# Designing a Minibinder against a Bacterial Helix-Turn-Helix Transcriptional Regulator

The target is a helix-turn-helix transcriptional regulator from Bacteria.

Target sequence: MTDTVRDIFLAFVRVHILYHAAHERIFGAGMAEELGRHGYTLSPGTLYPLLHRLELEGLLVSESEVVGGKVRKYYVATDRGREVLAEIRPKLSELVGEALPHEPNAAARTKSSRTTRR

Starting minibinder: DDDEELEEYIAEMARAVDGDLDLELLASFVDYVAENPNEKKYMARLKKVLLKALKKLGLDELIELVEQFSDKGDAEAFNAFAKRFDEVAAKIAQ

Folding the sequences together gives this model.
Amino acid sequence: MTDTVRDIFLAFVRVHILYHAAHERIFGAGMAEELGRHGYTLSPGTLYPLLHRLELEGLLVSESEVVGGKVRKYYVATDRGREVLAEIRPKLSELVGEALPHEPNAAARTKSSRTTRR
Amino acid sequence: DDDEELEEYIAEMARAVDGDLDLELLASFVDYVAENPNEKKYMARLKKVLLKALKKLGLDELIELVEQFSDKGDAEAFNAFAKRFDEVAAKIAQ
């Protein structure tokens, strides 16, 4: 995997984290499992620093609980994290419109189906 | 599995201690270990890497807590260390 491709996928991972933290509280092992369902296999040495960095940047906030005799750190999105997620959405919408296949329009075959493949 | 995952993260930390270790990387490692099962099999390696990391970052007040870890594993001892680590790290961040 090239450095560029890795950076792109890690940016997608950060968006996944922020999205889930905006809708539920998350924790490291649970997030690793959720990302696995989306096809991302991340080591804890990659995932845990991502969580910690998002908290340091003010996008997440954490609280620790004891679960089964172990300390678990839960994260939720802050108001700033929700704002960042909202700022990302229109850019994602534009990117999806360019990057993903369009269903052909039978009557007018859209330019997206005739343009370069992507 | 969980055992392979911890072993790999310990190895990553050992490399970080020999390279570009910072407080954020150590904090992430401590969070992982506190959340996941402490395996007796890895306690000696965990103790060794933690002592090196604490010395490199100048966190000497935490060294005694790590030196007290049992070779057979003790989640309570690690939880006490992790709590104290968080307190010290928060003070430095101020």

Structures and outcomes alike are computed, not measured: each verdict is a model's prediction of binding, read from the modelled interface.

## Helix 2 of the binder: positions 28 and 35

The first mutant carries S28W and E35F, both on the binder's helix 2. In the starting design, the first incumbent, S28 sits against the target's Y48 and P49. E35 hydrogen-bonds to Y48, lies against R72 and pairs backbone to backbone with V71. Predicted affinity is far lower, and the incumbent stays. The model no longer places the binder with confidence, so new contacts cannot be read. Losing E35's negative charge beside R72 may contribute, but the pair does not show which replacement does the harm.

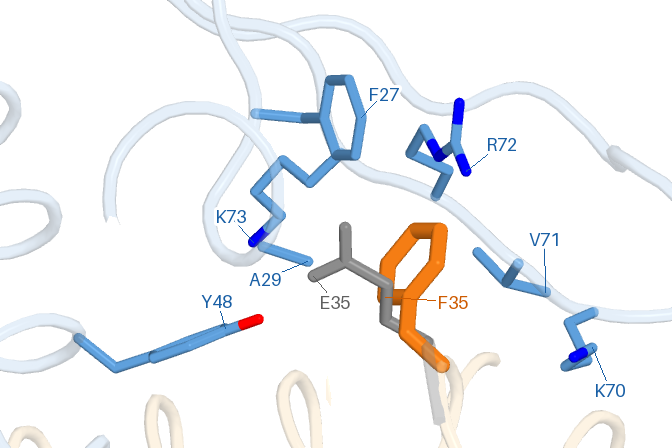
E35F laid onto the earlier design's pose, with the old side chain gray, the new one orange and the target's F27, A29, Y48, K70, V71, R72 and K73 blue. These views use one predicted model apiece and draw its polar contacts as dashes; the description keeps to bonds found in a majority of the models.

S28V and E35D change the same two positions of the same incumbent, this time with smaller side chains. The contacts at stake are again those with Y48 and P49 at position 28, and with Y48, V71 and R72 at position 35. This mutant, too, is a far poorer predicted binder, and its placement is equally uncertain. Aspartate keeps the negative charge but is shorter than glutamate, which may matter here; the contribution of V28 cannot be separated.

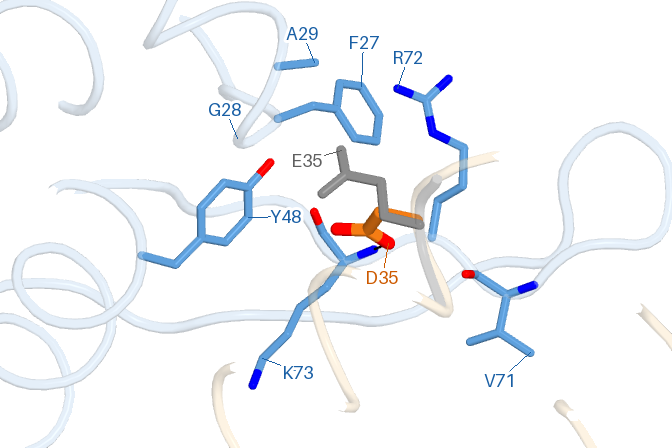
E35D, with the target's F27, G28, A29, Y48, V71, R72 and K73.

## Helix 5, and the turn after helix 2

A89K and A93E fall on the binder's helix 5, where neither alanine has a lasting contact with the target. The mutant is a better predicted binder and becomes the incumbent. K89 and E93 make no lasting contact either. The changes appear elsewhere: E24 trades its packing against H52 for a hydrogen bond to it, L25 reaches P49, and E35 gains a hydrogen bond to the backbone of K73. Nothing in these contacts explains how the two replacements bring about the gain.

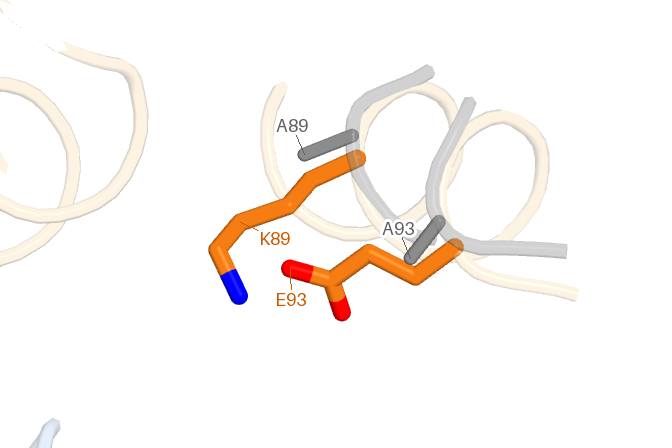
A89K and A93E on the binder's helix 5, with no target residue close enough to be drawn.

S28P returns to helix 2, where S28 lies against Y48 and P49, and P37D changes the loop that follows, where P37 only grazes the target's K70. Predicted affinity is higher again, and this mutant is the new incumbent. P28 now covers H52 as well as Y48 and P49, while D37 forms a salt bridge with K70. E24 pairs with R53, and N79 gains contacts with K70 and V71, although E24 and D31 give up hydrogen bonds to H52 and L25 leaves P49. A nonpolar ring among aromatic neighbours and an acid beside a lysine are both plausible reasons, but the two are not tested apart.

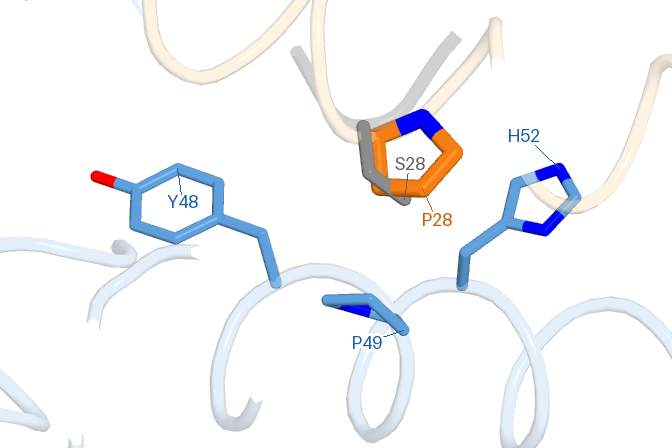
S28P, with the target's Y48, P49 and H52.

## Helix 2 from R53 to V71

E12D and E24R come next. On helix 1, E12 only skims G45; on helix 2, E24 holds a salt bridge with R53 and lies against L56. The mutant is predicted to bind about as well as the incumbent, which is kept. D12 has no steady contact, and R24 keeps L56 but loses the salt bridge. Arginine facing arginine should be unfavourable, so the retained nonpolar contact with L56 may be what softens the loss.

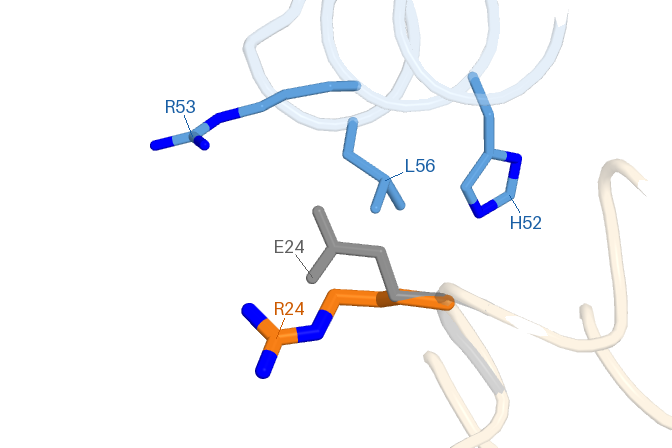
E24R, with the target's H52, R53 and L56.

A34E is a single replacement on helix 2, at an alanine that lightly touches K70 and V71. Predicted affinity drops sharply, and the incumbent stays. E34 does lie against V71, and D37 now rests on K70, but E35 loses R72, and N79 loses its packing on K70 and its hydrogen bond to the backbone of G69. The larger side chain probably crowds a spot that suits alanine.

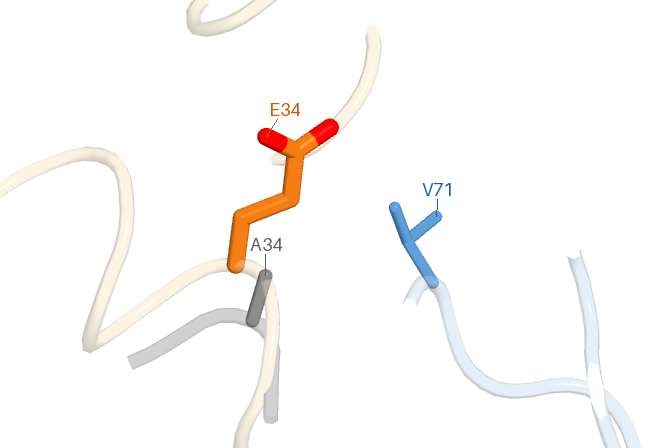
A34E, with the target's V71.

E35W and N36P change neighbours at the end of helix 2 and the start of the loop. In the incumbent, E35 hydrogen-bonds to Y48 and to the backbone of K73 and packs on Y48 and R72, whereas N36 merely brushes K70. The double mutant is a much poorer predicted binder and is set aside. Neither new residue keeps a steady contact with the target. An uncharged tryptophan cannot replace glutamate's charge near R72, though proline may also contribute.

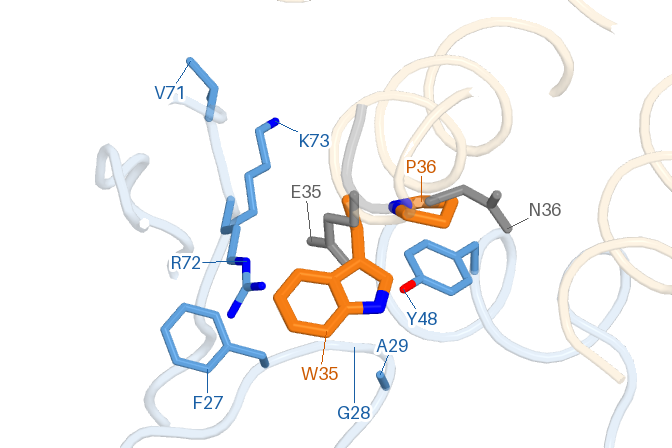
E35W and N36P, with the target's F27, G28, A29, Y48, V71, R72 and K73.

E35W alone, on the same incumbent, removes that ambiguity: the contacts at stake are E35's with Y48, R72 and K73. The predicted loss is again large, and the incumbent remains. W35 still packs on R72 but has no contact with Y48 or K73. Tryptophan at this position is therefore enough for a severe predicted loss, probably because its bulky, mostly nonpolar side chain does not replace glutamate's polar contacts.

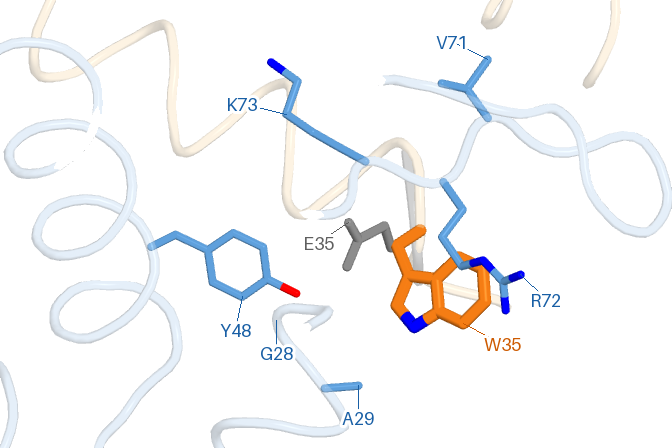
E35W alone, with the target's G28, A29, Y48, V71, R72 and K73.

E24Q and K89Q both exchange a charged side chain for a neutral polar one. E24 bridges to R53 and packs on L56, while K89, on helix 5, is only marginally in touch with H52. Predicted affinity is essentially unchanged, so the incumbent is retained. Q24 hydrogen-bonds to R53 and keeps L56, and Q89 hydrogen-bonds to H52. Polar contact without full charge seems sufficient here.

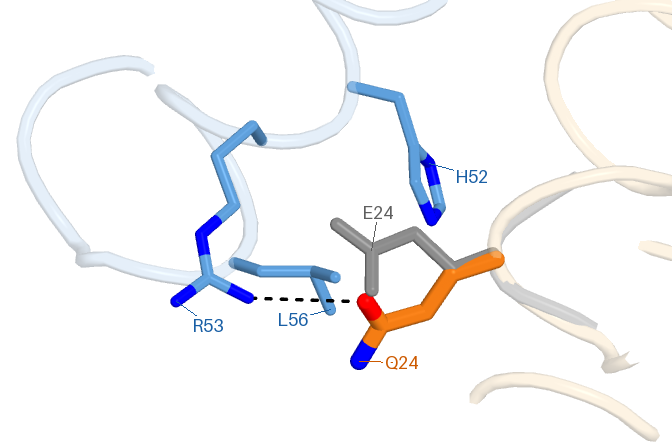
E24Q, with the target's H52, R53 and L56.

## Around the loop, helix 3 and helix 1

E39D is a lone replacement on helix 3, where E39 has no lasting contact in the incumbent. The mutant is predicted to bind equally well, and the incumbent stays. D39 has no lasting contact either. The exchange keeps the negative charge and shortens the side chain, which fits the absence of any clear effect.

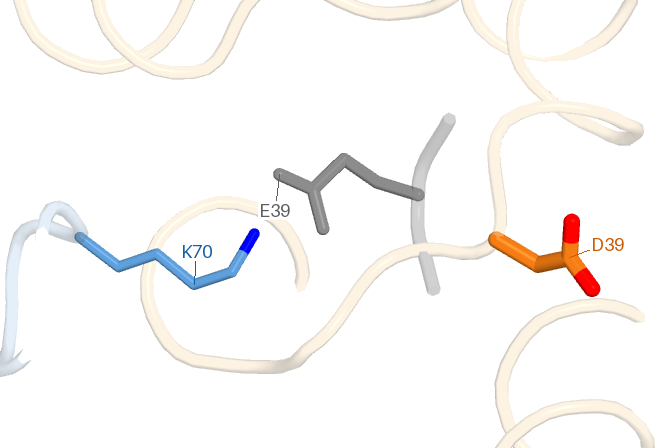
E39D, with the target's K70.

E12K and P28V alter helices 1 and 2: E12 passes close to G45, and P28 packs on Y48, P49 and H52. This is a far poorer predicted binder, and the incumbent stands. K12 still comes only near G45, and V28 covers the same three residues as proline did, so the direct contacts do not explain the fall. Around them, E24 exchanges its salt bridge with R53 for a hydrogen bond to H52, and E35 no longer packs on Y48 or R72. Those losses may matter, but the cause cannot be assigned to either replacement.

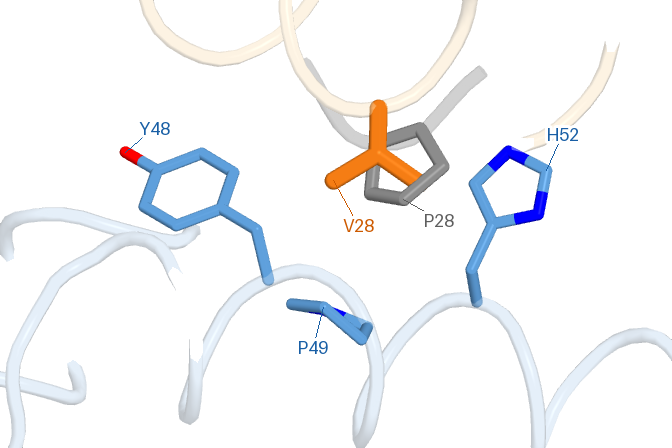
P28V, with the target's Y48, P49 and H52.

E24Y and A34Y place two tyrosines on helix 2, replacing E24's contacts with R53 and L56 and A34's light touch on K70 and V71. Predicted affinity is much lower, and the incumbent is unchanged. Y24 packs on H52 and L56; Y34 packs on K70 and V71 and hydrogen-bonds to the backbone of V71. Even so, E35 loses its packing on Y48 and R72, and N79 its hydrogen bond to G69. Size at position 34 is again a likely problem, although Y24 also gives up the salt bridge.

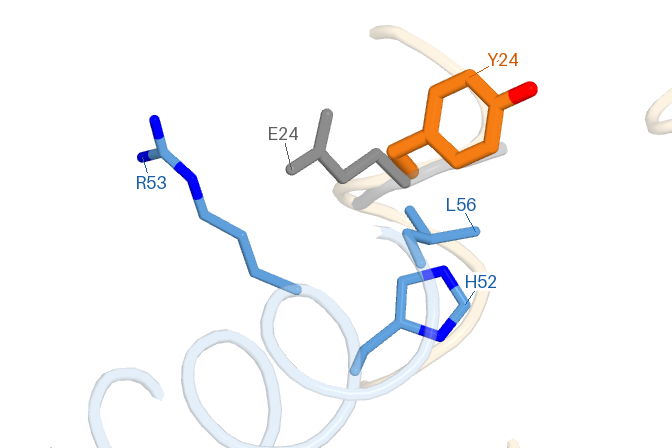
E24Y, with the target's H52, R53 and L56.

E5I and E35D pair helix 1 with helix 2. E5 packs on P44, and E35 contacts Y48, R72 and the backbone of K73. The mutant is a poorer predicted binder, and the incumbent is kept. I5 still packs on P44. D35 stays with Y48 and hydrogen-bonds to the backbone of A29, but loses R72 and K73, probably because its side chain is shorter.

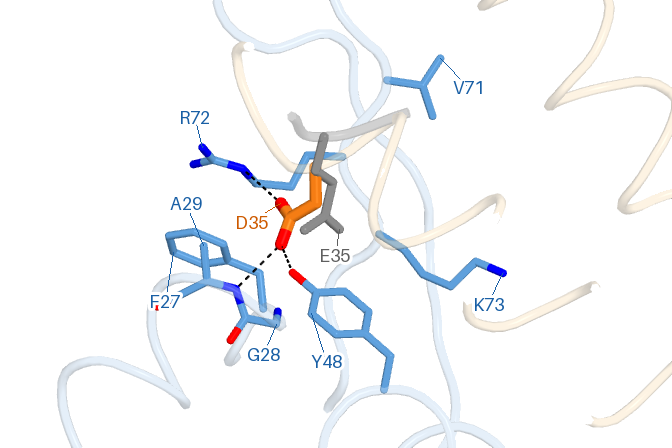
E35D in the mutant that also carries E5I, with the target's F27, G28, A29, Y48, V71, R72 and K73.

E5R and E35D keep the second replacement and vary the first, at the same contacts with P44 and with Y48, R72 and K73. Predicted affinity is again lower, and the incumbent holds. R5 remains on P44, and D35 shows the same shifted contacts as before. With a nonpolar and a basic residue at position 5 giving similar results, the shared E35D is the likelier cause, though it is never tested alone.

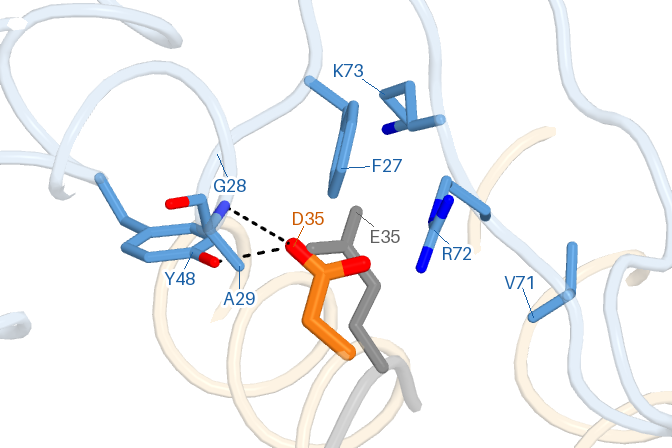
E35D in the mutant that also carries E5R, with the target's F27, G28, A29, Y48, V71, R72 and K73.

A34D and K83F affect A34, lightly in touch with K70 and V71, and K83 on helix 5, which has no steady contact. The predicted loss is large, and the incumbent stays. D34 packs on V71, F83 finds no steady partner, and N79 loses its contacts with G69, K70 and V71. D34 is smaller than glutamate or tyrosine but still larger than alanine, so crowding remains a reasonable inference; F83 may add to it.

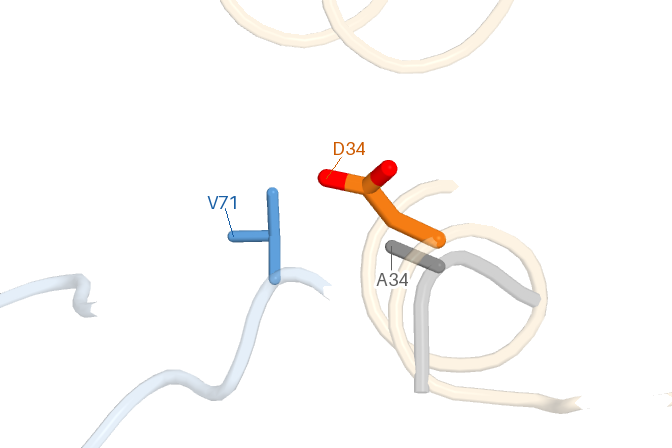
A34D, with the target's V71.

D37P and E39K remove two acids near K70: D37 forms a salt bridge with it, while E39 has no steady contact. The mutant is level with the incumbent in predicted affinity and does not replace it. P37 packs on K70, and K39 just reaches it. E35 gains a salt bridge with R72 and a backbone pairing with V71 but loses Y48 and K73, and N79 no longer packs on K70. The new contacts near R72 may offset those losses.

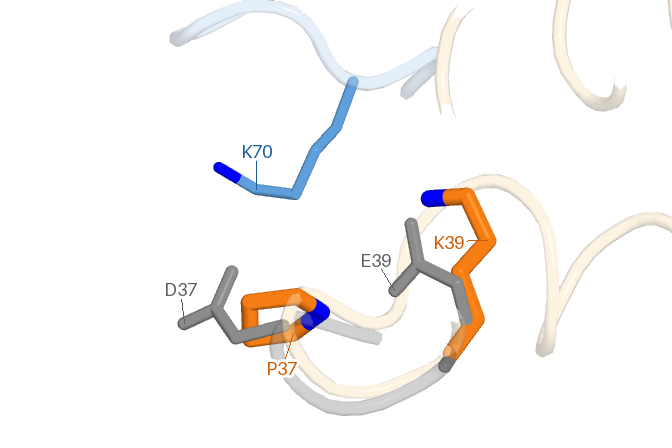
D37P and E39K, with the target's K70.

Y9P and E35L replace Y9 on helix 1, which packs on P44 and G45, and E35 with its contacts to Y48, R72 and K73. Predicted affinity is far lower, leaving the incumbent in place. The binder again has no reliable modelled position. Proline tends to disrupt a helix, and leucine lacks glutamate's charge; either could contribute.

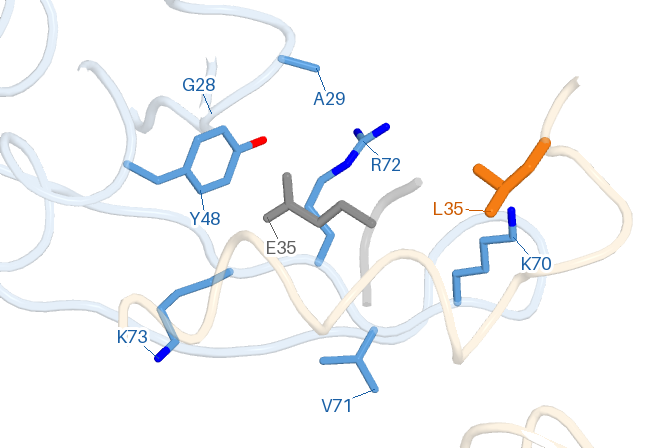
E35L laid onto the earlier design's pose, with the target's G28, A29, Y48, K70, V71, R72 and K73.

## Helix 5 beside E55

A90K is a single replacement on helix 5, at an alanine with no lasting contact. The mutant is a better predicted binder and becomes the incumbent. K90 comes only marginally close to E55 and S62, but its neighbour K89 now forms a salt bridge with E55, and E93 hydrogen-bonds to H52. Added positive charge near an acidic residue is a plausible reason.

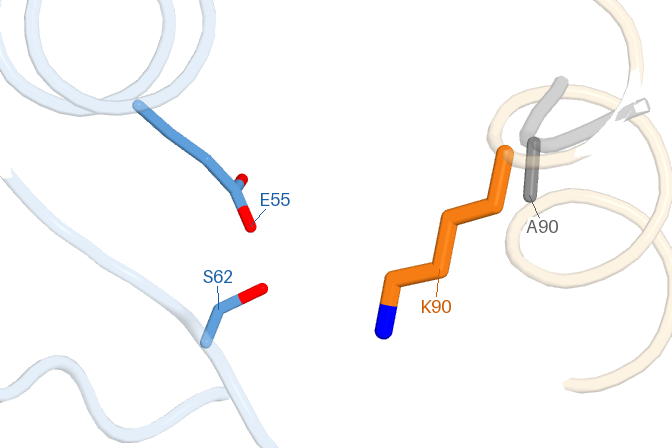
A90K, with the target's E55 and S62.

## The resulting interface

The overall best design carries S28P, P37D, A89K, A90K and A93E, and its predicted affinity is far higher than that of the starting design.

Final design: DDDEELEEYIAEMARAVDGDLDLELLAPFVDYVAENDNEKKYMARLKKVLLKALKKLGLDELIELVEQFSDKGDAEAFNAFAKRFDEVKKKIEQ

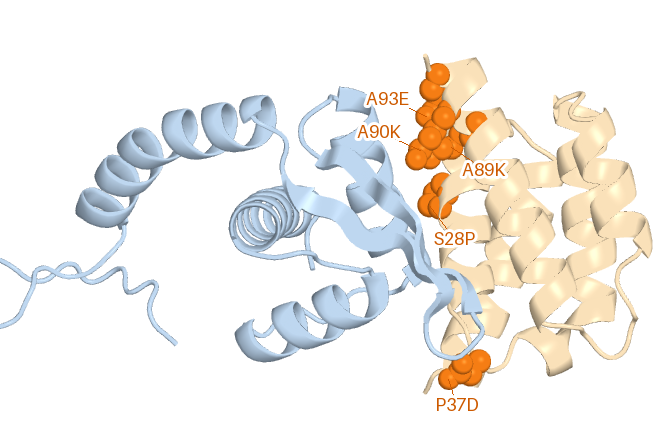
The whole final complex, with the target pale blue, the binder pale orange and the side chains that differ from the start shown as orange spheres.

## What this target wants from a binder

The predictions favor a helix 2 that fits closely against the target. Position 35 is the most demanding: glutamate reaches Y48, R72 and K73, and every mutant that replaces it is a poorer predicted binder. Tryptophan fails even alone; phenylalanine, leucine and aspartate are tested only alongside other replacements. Position 34 is best left as alanine, since glutamate alone causes a large predicted loss, and aspartate and tyrosine appear in mutants that fare just as badly.

At position 28, a compact nonpolar proline suits Y48, P49 and H52, but contact alone is not enough, because valine touches the same residues in a much poorer mutant. Position 24 is more forgiving: glutamine or arginine is tolerated in paired mutants, while tyrosine appears only in a poor one. Y9 is worth keeping against P44 and G45, with the caution that its only replacement, proline, comes with E35L.

Near K70, an acid at position 37 is reasonable but not essential, since proline is tolerated there alongside E39K. On helix 5, lysines at 89 and 90 suit the neighbourhood of E55, and E93 can reach H52; of these, only A90K is supported on its own. What the predictions advise against is bulk at position 34, loss of glutamate at 35, and judging a replacement only by the number of contacts it makes.